The target is indole-3-glycerol-phosphate synthase from Nautiliaceae.

Target sequence: MLILEAPFHNETFYFAKTIEDIKNSPSNATLIFEYCDSSLEVYSFCHRNDLPYGVIISSIKELIFVSSLNAKYVFTDIVENAKKFQEVAEEYLLDTKIIYLADSLDEIEKIAPLGIDGIKVKEKRWQELRSHQPKRRLS

Starting binder sequence: RSPGRRELIRQFDEGLVPLLARIRRRLDEEGATYANKRSASRMLHQHVADFMRPYLAQIAEDRARAAQ

Co-folded model of the target and the binder:
């Protein structure tokens, strides 16, 4: 089981959306994107340039798309989705690793028996983006 | 323009569900051997490739049109 936290792992992650964000990223960083259909071009860019990246996804379709574009990781904070993604990844021999986003490493006890590829602790910023707070008000 | 990309995604989704169901049924009936799993993987990747190529081409075309 992968634990994407120090001291078990020294990978640097950088949150990005656009190719411009990639240009501004540290050269040794693994990029993290939130999935968007319009960003398939960005994932294709990462693939062509051998840039390691992961994507926060919410469906099997999204897993299939980004794994075909050579994503290193997919992330989810929903246990049932992590289980489904892991089953699909093993069924179709996908190289992409399924990473559960946890509130703390205390959740290893729950996650490890499920056979999920890995775990990472959510950053506070990720929690803010995924909260039930009202979305942008439109006028 | 917007129907082009949306229609391609819709066609992919429409084909994906029955494809996964067919693969699952075959693995259940013929066994989830490594060879059968690799065959299923090829079918799935082919379905993605058949979508991805025209989808990325549509993005490039739309971007070129917007630049004129």
């Amino acid at each position: 089981m992968l634990i994407l936290e120090a001291p078990f792992h020294n990978e640097t992650f950088y949150f990005a959306k656009t190719i411009e964000d990639i240009k501004n990223s540290p050269s040794n960083a693994t990029l993290i994107f939130e999935y968007c259909d319009s960003s398939l071009e960005v994932y294709s860019f990462c693939h062509r340039n051998d840039l390691p990246y992961g994507v926060i996804i919410s469906s099997i379709k999204e897993l299939i798309f980004v794994s075909s574009l050579n994503a290193k990781y997919v992330f989810t904070d929903i246990v049932e989705n992590a289980k489904k993604f892991q089953e699909v990844a093993e069924e179709y021999l996908l190289d992409t690793k399924i990473i559960y986003l946890a509130d703390s490493l205390d959740e290893i006890e729950k996650i490890a028996p499920l056979g999920i590829d890995g775990i990472k602790v959510k950053e506070k910023r990720w929690q803010e983006l995924r909260s039930h707070q009202p979305k942008r008000r439109l006028s | 323009r917007s129907p082009g990309r949306r229609e391609l995604i819709r066609q992919f989704d429409e084909g994906l569900v029955p494809l996964l169901a067919r693969i699952r049924r075959r693995l259940d009936e013929e066994g989830a051997t490594y060879a059968n799993k690799r065959s299923a993987s090829r079918m799935l990747h082919q379905h993605v490739a058949d979508f991805m190529r025209p989808y990325l081409a549509q993005i490039a075309e739309d971007r070129a049109r917007a630049a004129q």

All structures and outcomes described here are computed, and none is measured experimentally.

## Candidate 1

The binder mutations L20->M and R24->V replace a leucine resting on target Y92 and an arginine salt-bridged to target E91. The modelled interaction gets weaker than that of the start. No reliable pose emerges, so the lost charge pair is only a possible cause.

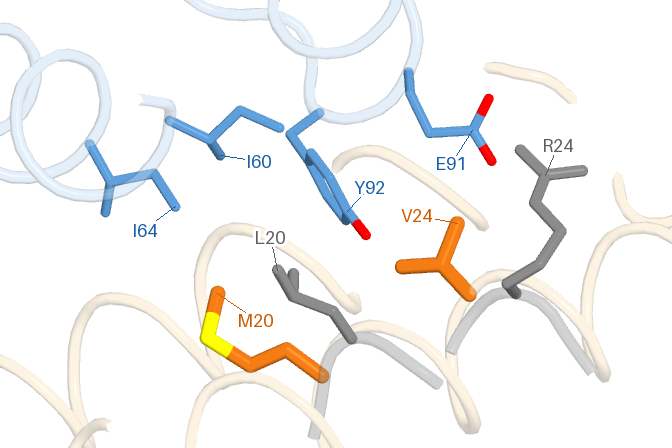
L20->M and R24->V are shown near target E91 and Y92, with old side chains gray, new ones orange and target residues blue. Only one of the repeated predictions is pictured each time, with dashes for its possible hydrogen bonds; the text goes by what most predictions agree on, which may be fewer bonds.

## Candidate 2

L27->R, S41->E and Y55->H alter, respectively, a contact with target E91, a hydrogen bond to the target Y92 backbone, and a tyrosine that meets target L40 and bonds to the target D37 backbone. Predicted affinity is lower. The binder cannot be placed with confidence, and the three effects cannot be separated.

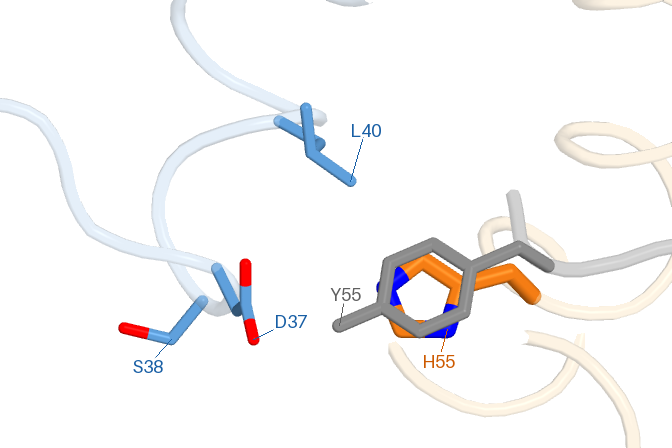
Y55->H appears beside target D37, S38 and L40.

## Candidate 3

S41->M removes the hydroxyl bonded to the target Y92 backbone, and R63->E reverses a charge paired with target E41. This candidate is inferior by the score. Its pose is uncertain, though repulsion between the two glutamates is plausible.

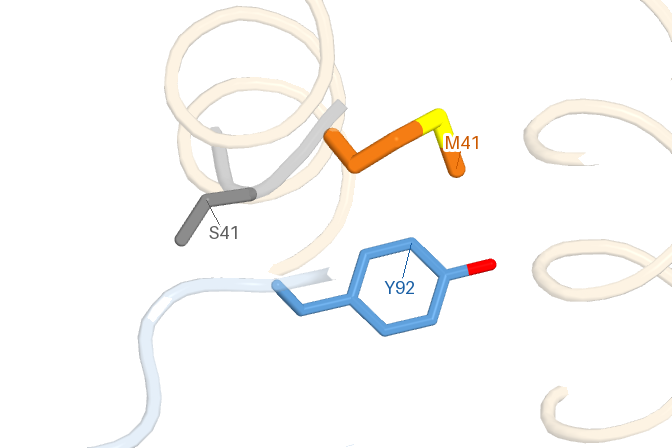
S41->M is overlaid on the earlier pose at target Y92.

## Candidate 4

I9->V shortens a side chain touching target D37, while L44->R replaces a leucine lying against target I64 and Y92. The modelled interaction weakens, leaving no dependable pose. A charge may be poorly accommodated on this largely nonpolar patch.

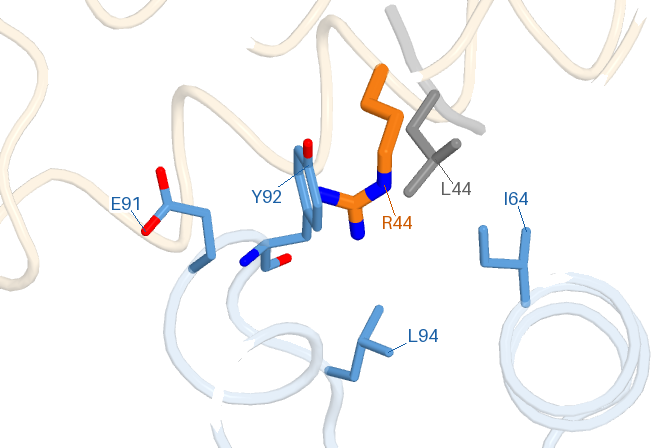
L44->R is overlaid near target I64, Y92 and L94.

## Candidate 5

K37->Y changes a contact with target L93, and V48->L enlarges a residue seated on target F65 and S68. The pair lowers predicted affinity, and the start remains the running best. Crowding at binder position 48 is conceivable, but the geometry is unresolved.

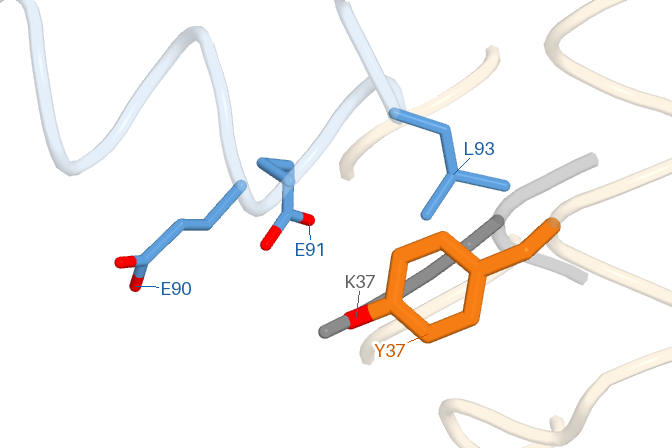
K37->Y is shown with target E90, E91 and L93.

## Candidate 6

R24->H and L27->Y replace the salt bridge and the packing contact with target E91. The modelled interaction gets much stronger, and this becomes the running best. Binder H24 lies against target E91 and Y92 and hydrogen-bonds to the latter, while binder Y27 touches target E91 and bonds to its backbone. Binder K37 also gains a bond to the target E90 backbone. This network probably outweighs the contacts lost by binder I9, L16 and S41, although neither mutation is tested alone.

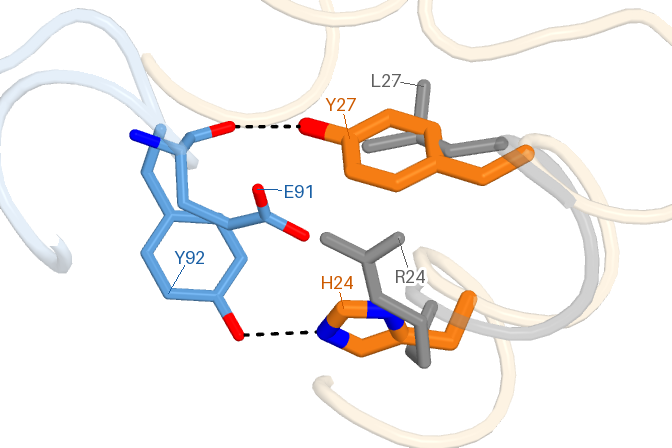
R24->H and L27->Y face target E91 and Y92.

## Candidate 7

V48->Y puts an aromatic ring where valine meets target I64, F65 and S68. Predicted affinity is far lower than for the running best. No trustworthy pose results, and the ring is probably too large for the space.

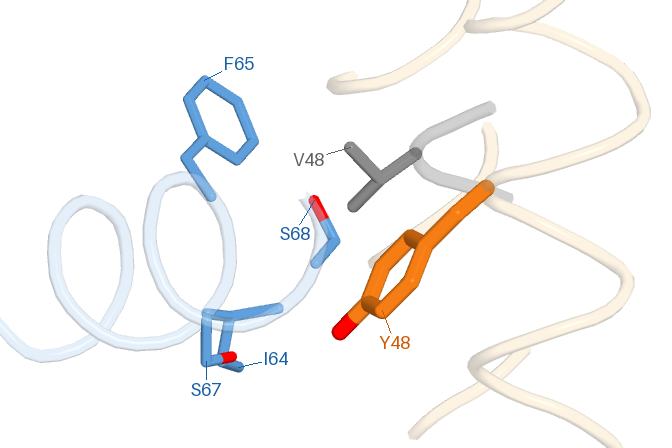
V48->Y is drawn among target I64, F65, S67 and S68.

## Candidate 8

A40->T enlarges an alanine that only grazes target Y92. By the score, the result is markedly inferior. The threonine makes no stable target contact. Binder S41 regains its bond to the target, but binder H24 loses its packing on target Y92, H45 its bond to the target S68 backbone, and V48 its contact with target I64. The branched side chain may shift how the helices sit.

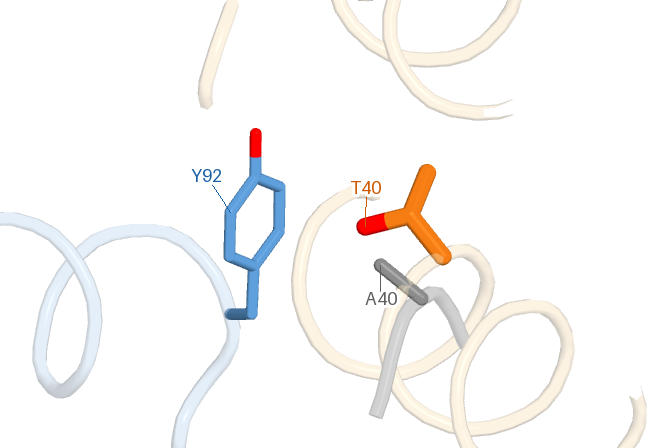
A40->T is shown with target Y92.

## Candidate 9

L44->Y exchanges a leucine in contact with target Y92 for a bulkier residue. The modelled interaction gets much weaker. With no reliable pose, a poor steric fit is an inference only.

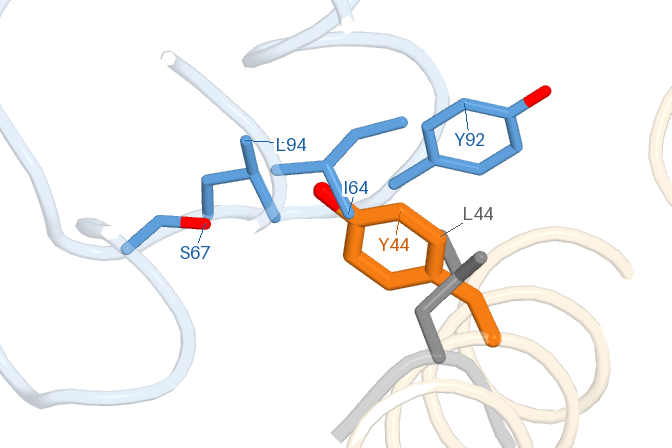
L44->Y appears with target I64, S67, Y92 and L94.

## Candidate 10

L56->F and I59->L change two neighbours of target E41, the first packed against it and the second in marginal contact. Predicted affinity is higher, and both enter the running best. Binder F56 spans target E41 and S44, and binder L59 settles against target E41. Fuller coverage of this target helix may help, though contacts elsewhere also come and go.

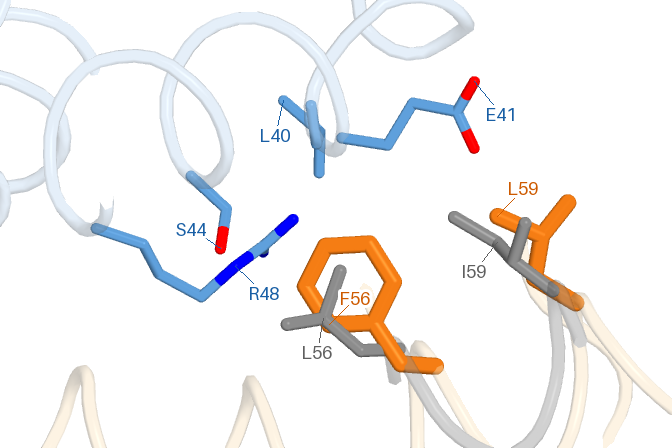
L56->F and I59->L are shown along target L40, E41, S44 and R48.

## Candidate 11

R1->L replaces the binder's first residue, which has no persistent target contact. The candidate is superior by the score and is carried forward. The leucine rests on the target loop at D37 and S38, which suggests a useful extension of the interface, even though binder Y55 loses its bond to target D37.

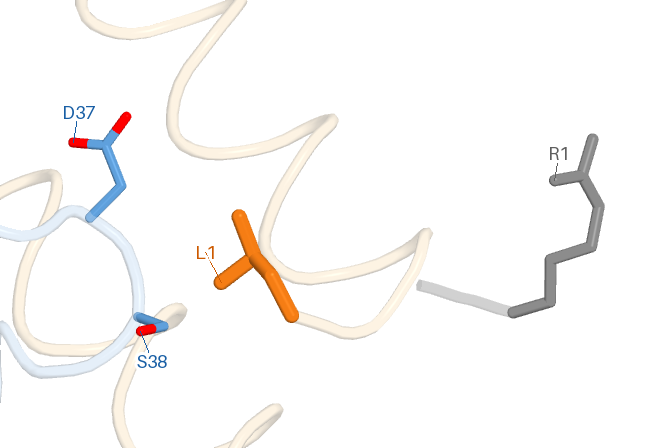
R1->L sits beside target D37 and S38.

## Candidate 12

Y27->L removes the tyrosine bonded to the target E91 backbone, and E61->A changes a residue with no lasting target contact. Predicted affinity is much lower, and the pose is uncertain. Leucine's side chain cannot form that bond, which makes it the likelier cause, although it is not isolated.

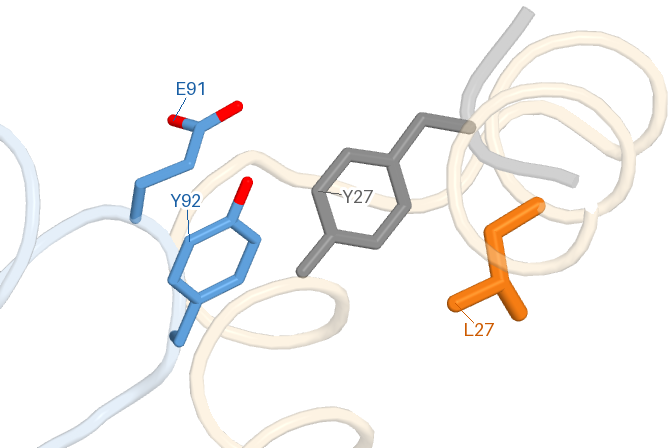
Y27->L is overlaid near target E91 and Y92.

## Candidate 13

I9->K alters a contact with target D37 and L40, and V48->Y one with target F65, S68 and L69. The modelled interaction weakens sharply, with no credible placement of the binder. Candidate 7 suggests that the tyrosine alone could account for this.

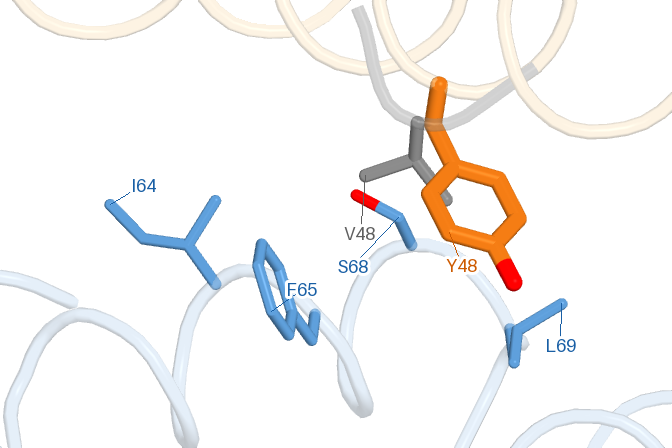
V48->Y is shown against target I64, F65, S68 and L69.

## Candidate 14

R38->T changes a residue resting on target L93, S41->R one that skims target Y92 and L93, and F56->L one covering target E41 and S44. Predicted affinity is higher, so all three pass into the running best. Binder R41 bonds to the target L93 backbone and forms a salt bridge with target D95, while binder T38 and L56 make less contact than their predecessors. Binder R5 and Y55 gain bonds to the backbone of target S38 and D37, respectively. The new arginine is a plausible but unproven source of the gain.

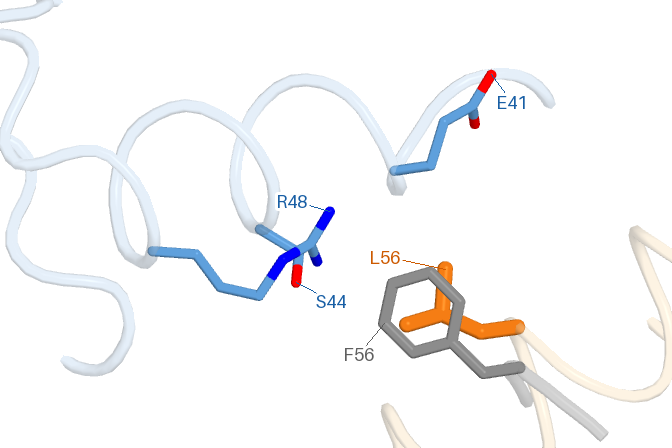
F56->L appears next to target E41, S44 and R48.

## Candidate 15

I9->A trims a contact with target D37, K37->R replaces a lysine engaging target E90, E91 and L93, and S39->K changes a residue without a steady partner. The combination is far inferior by the score. Binder R37 keeps the lysine's contacts and K39 remains unengaged, but A9 only brushes target K61, and binder L1 and R5 let go of target D37 and S38. The isoleucine may help hold this end in place.

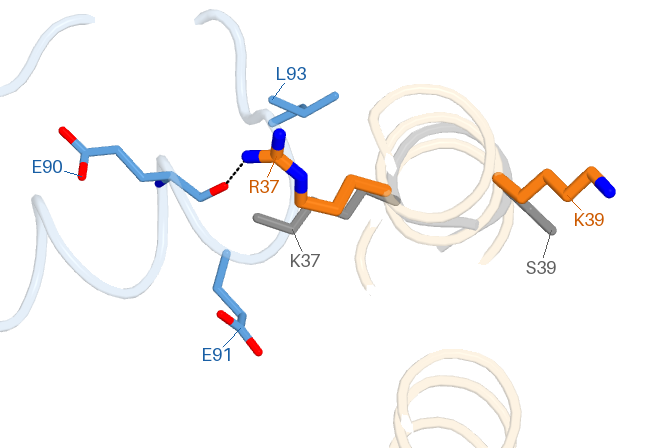
K37->R and S39->K are drawn with target E90, E91 and L93.

## Candidate 16

T38->R changes a residue lightly touching target L93, and L56->D a leucine lying on target E41. Predicted affinity is essentially unchanged, and the running best is retained. Both new side chains make only glancing contact, suggesting that these positions contribute little here.

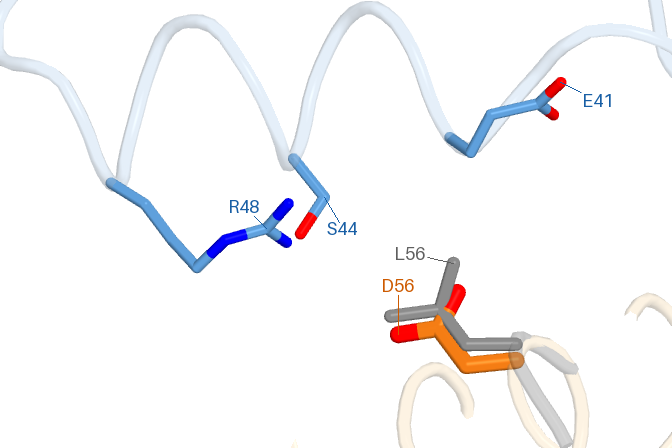
L56->D is shown near target E41, S44 and R48.

## Candidate 17

L44->P replaces the leucine set against target I64 and Y92. The modelled interaction becomes far weaker, and no pose is dependable. Proline probably distorts the binder's second helix as well as removing nonpolar surface.

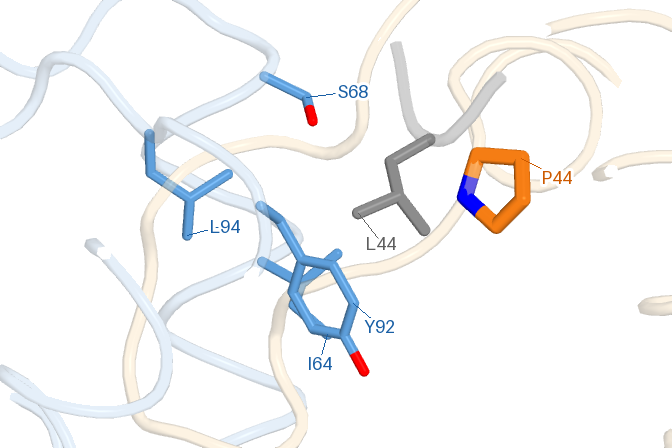
L44->P is overlaid among target I64, S68, Y92 and L94.

## Candidate 18

L16->F enlarges a residue touching target K61 and I64. K37->V and R41->Y remove side chains bonded to the backbone of target E90 and L93, along with the salt bridge to target D95. Predicted affinity falls steeply. Lost polar contacts could explain this, but the pose is too uncertain to tell.

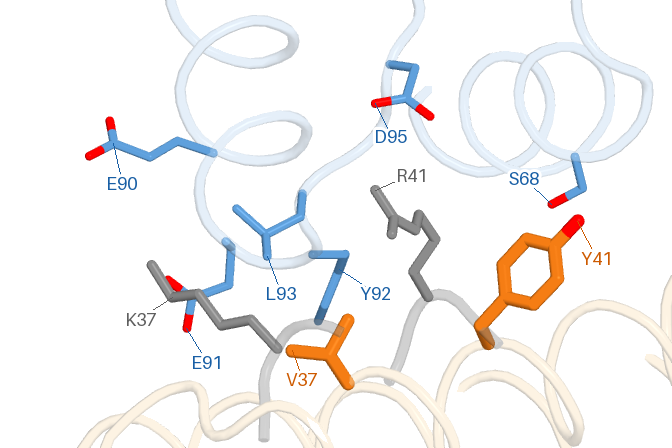
K37->V and R41->Y are overlaid near target E90, L93 and D95.

## Candidate 19

A40->K lengthens a residue close to target Y92, M52->Q makes a contact with target F65 and L69 more polar, and Y55->G removes a side chain bonded to the backbone of target D37 and L40. This candidate is greatly inferior by the score and has no settled pose. Any of the three could contribute.

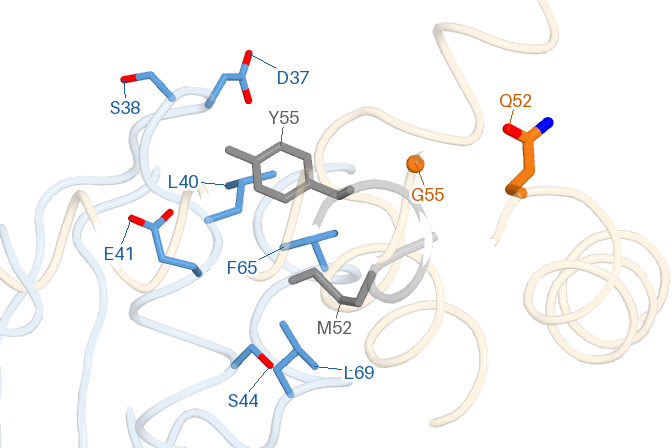
Y55->G and M52->Q are overlaid near target D37, L40, F65 and L69.

## Overall result

Candidate 14 is the best of the series, with far higher predicted affinity than the start. It carries R1->L, R24->H, L27->Y, R38->T, S41->R and I59->L.

Final binder sequence: LSPGRRELIRQFDEGLVPLLARIHRRYDEEGATYANKTSARRMLHQHVADFMRPYLAQLAEDRARAAQ

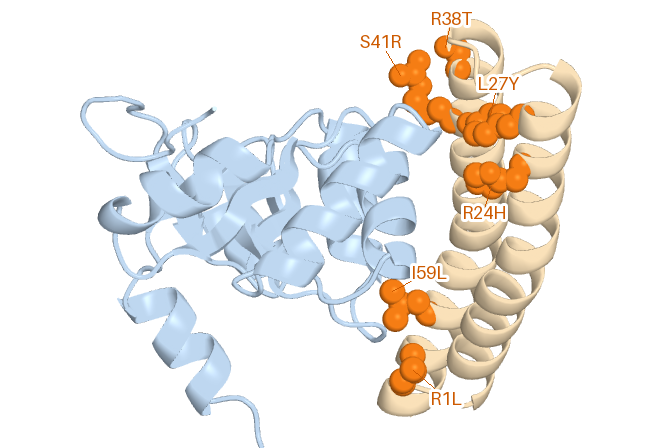
The final complex shows the target in pale blue and the binder in pale orange, with side chains that differ from the start as orange spheres.

The predictions favor two binder helices with a closely fitted nonpolar centre. Binder F12, L16, L44, V48, F51 and M52 cover target L40, K61, I64, F65 and L69, while binder L20 and I23 meet target Y92. Moderate aliphatic side chains suit the middle, with leucine preferred at binder position 44 and valine at 48.

Along target E90 to D95, the predictions favor hydrogen-bond donors, especially those reaching the backbone: binder H24 with Y27, K37, and an R41 that also pairs with target D95. At the other end, they favor binder L1 and I9 against target D37, with binder Y55 bonded to the nearby backbone and R63 paired with target E41. Binder positions 38 and 56 appear tolerant.

The clearest predicted liabilities in the binder are tyrosine at 44 or 48, proline at 44, and threonine in place of the small A40. Combinations that remove binder Y27, Y55 or R63 are also disfavored.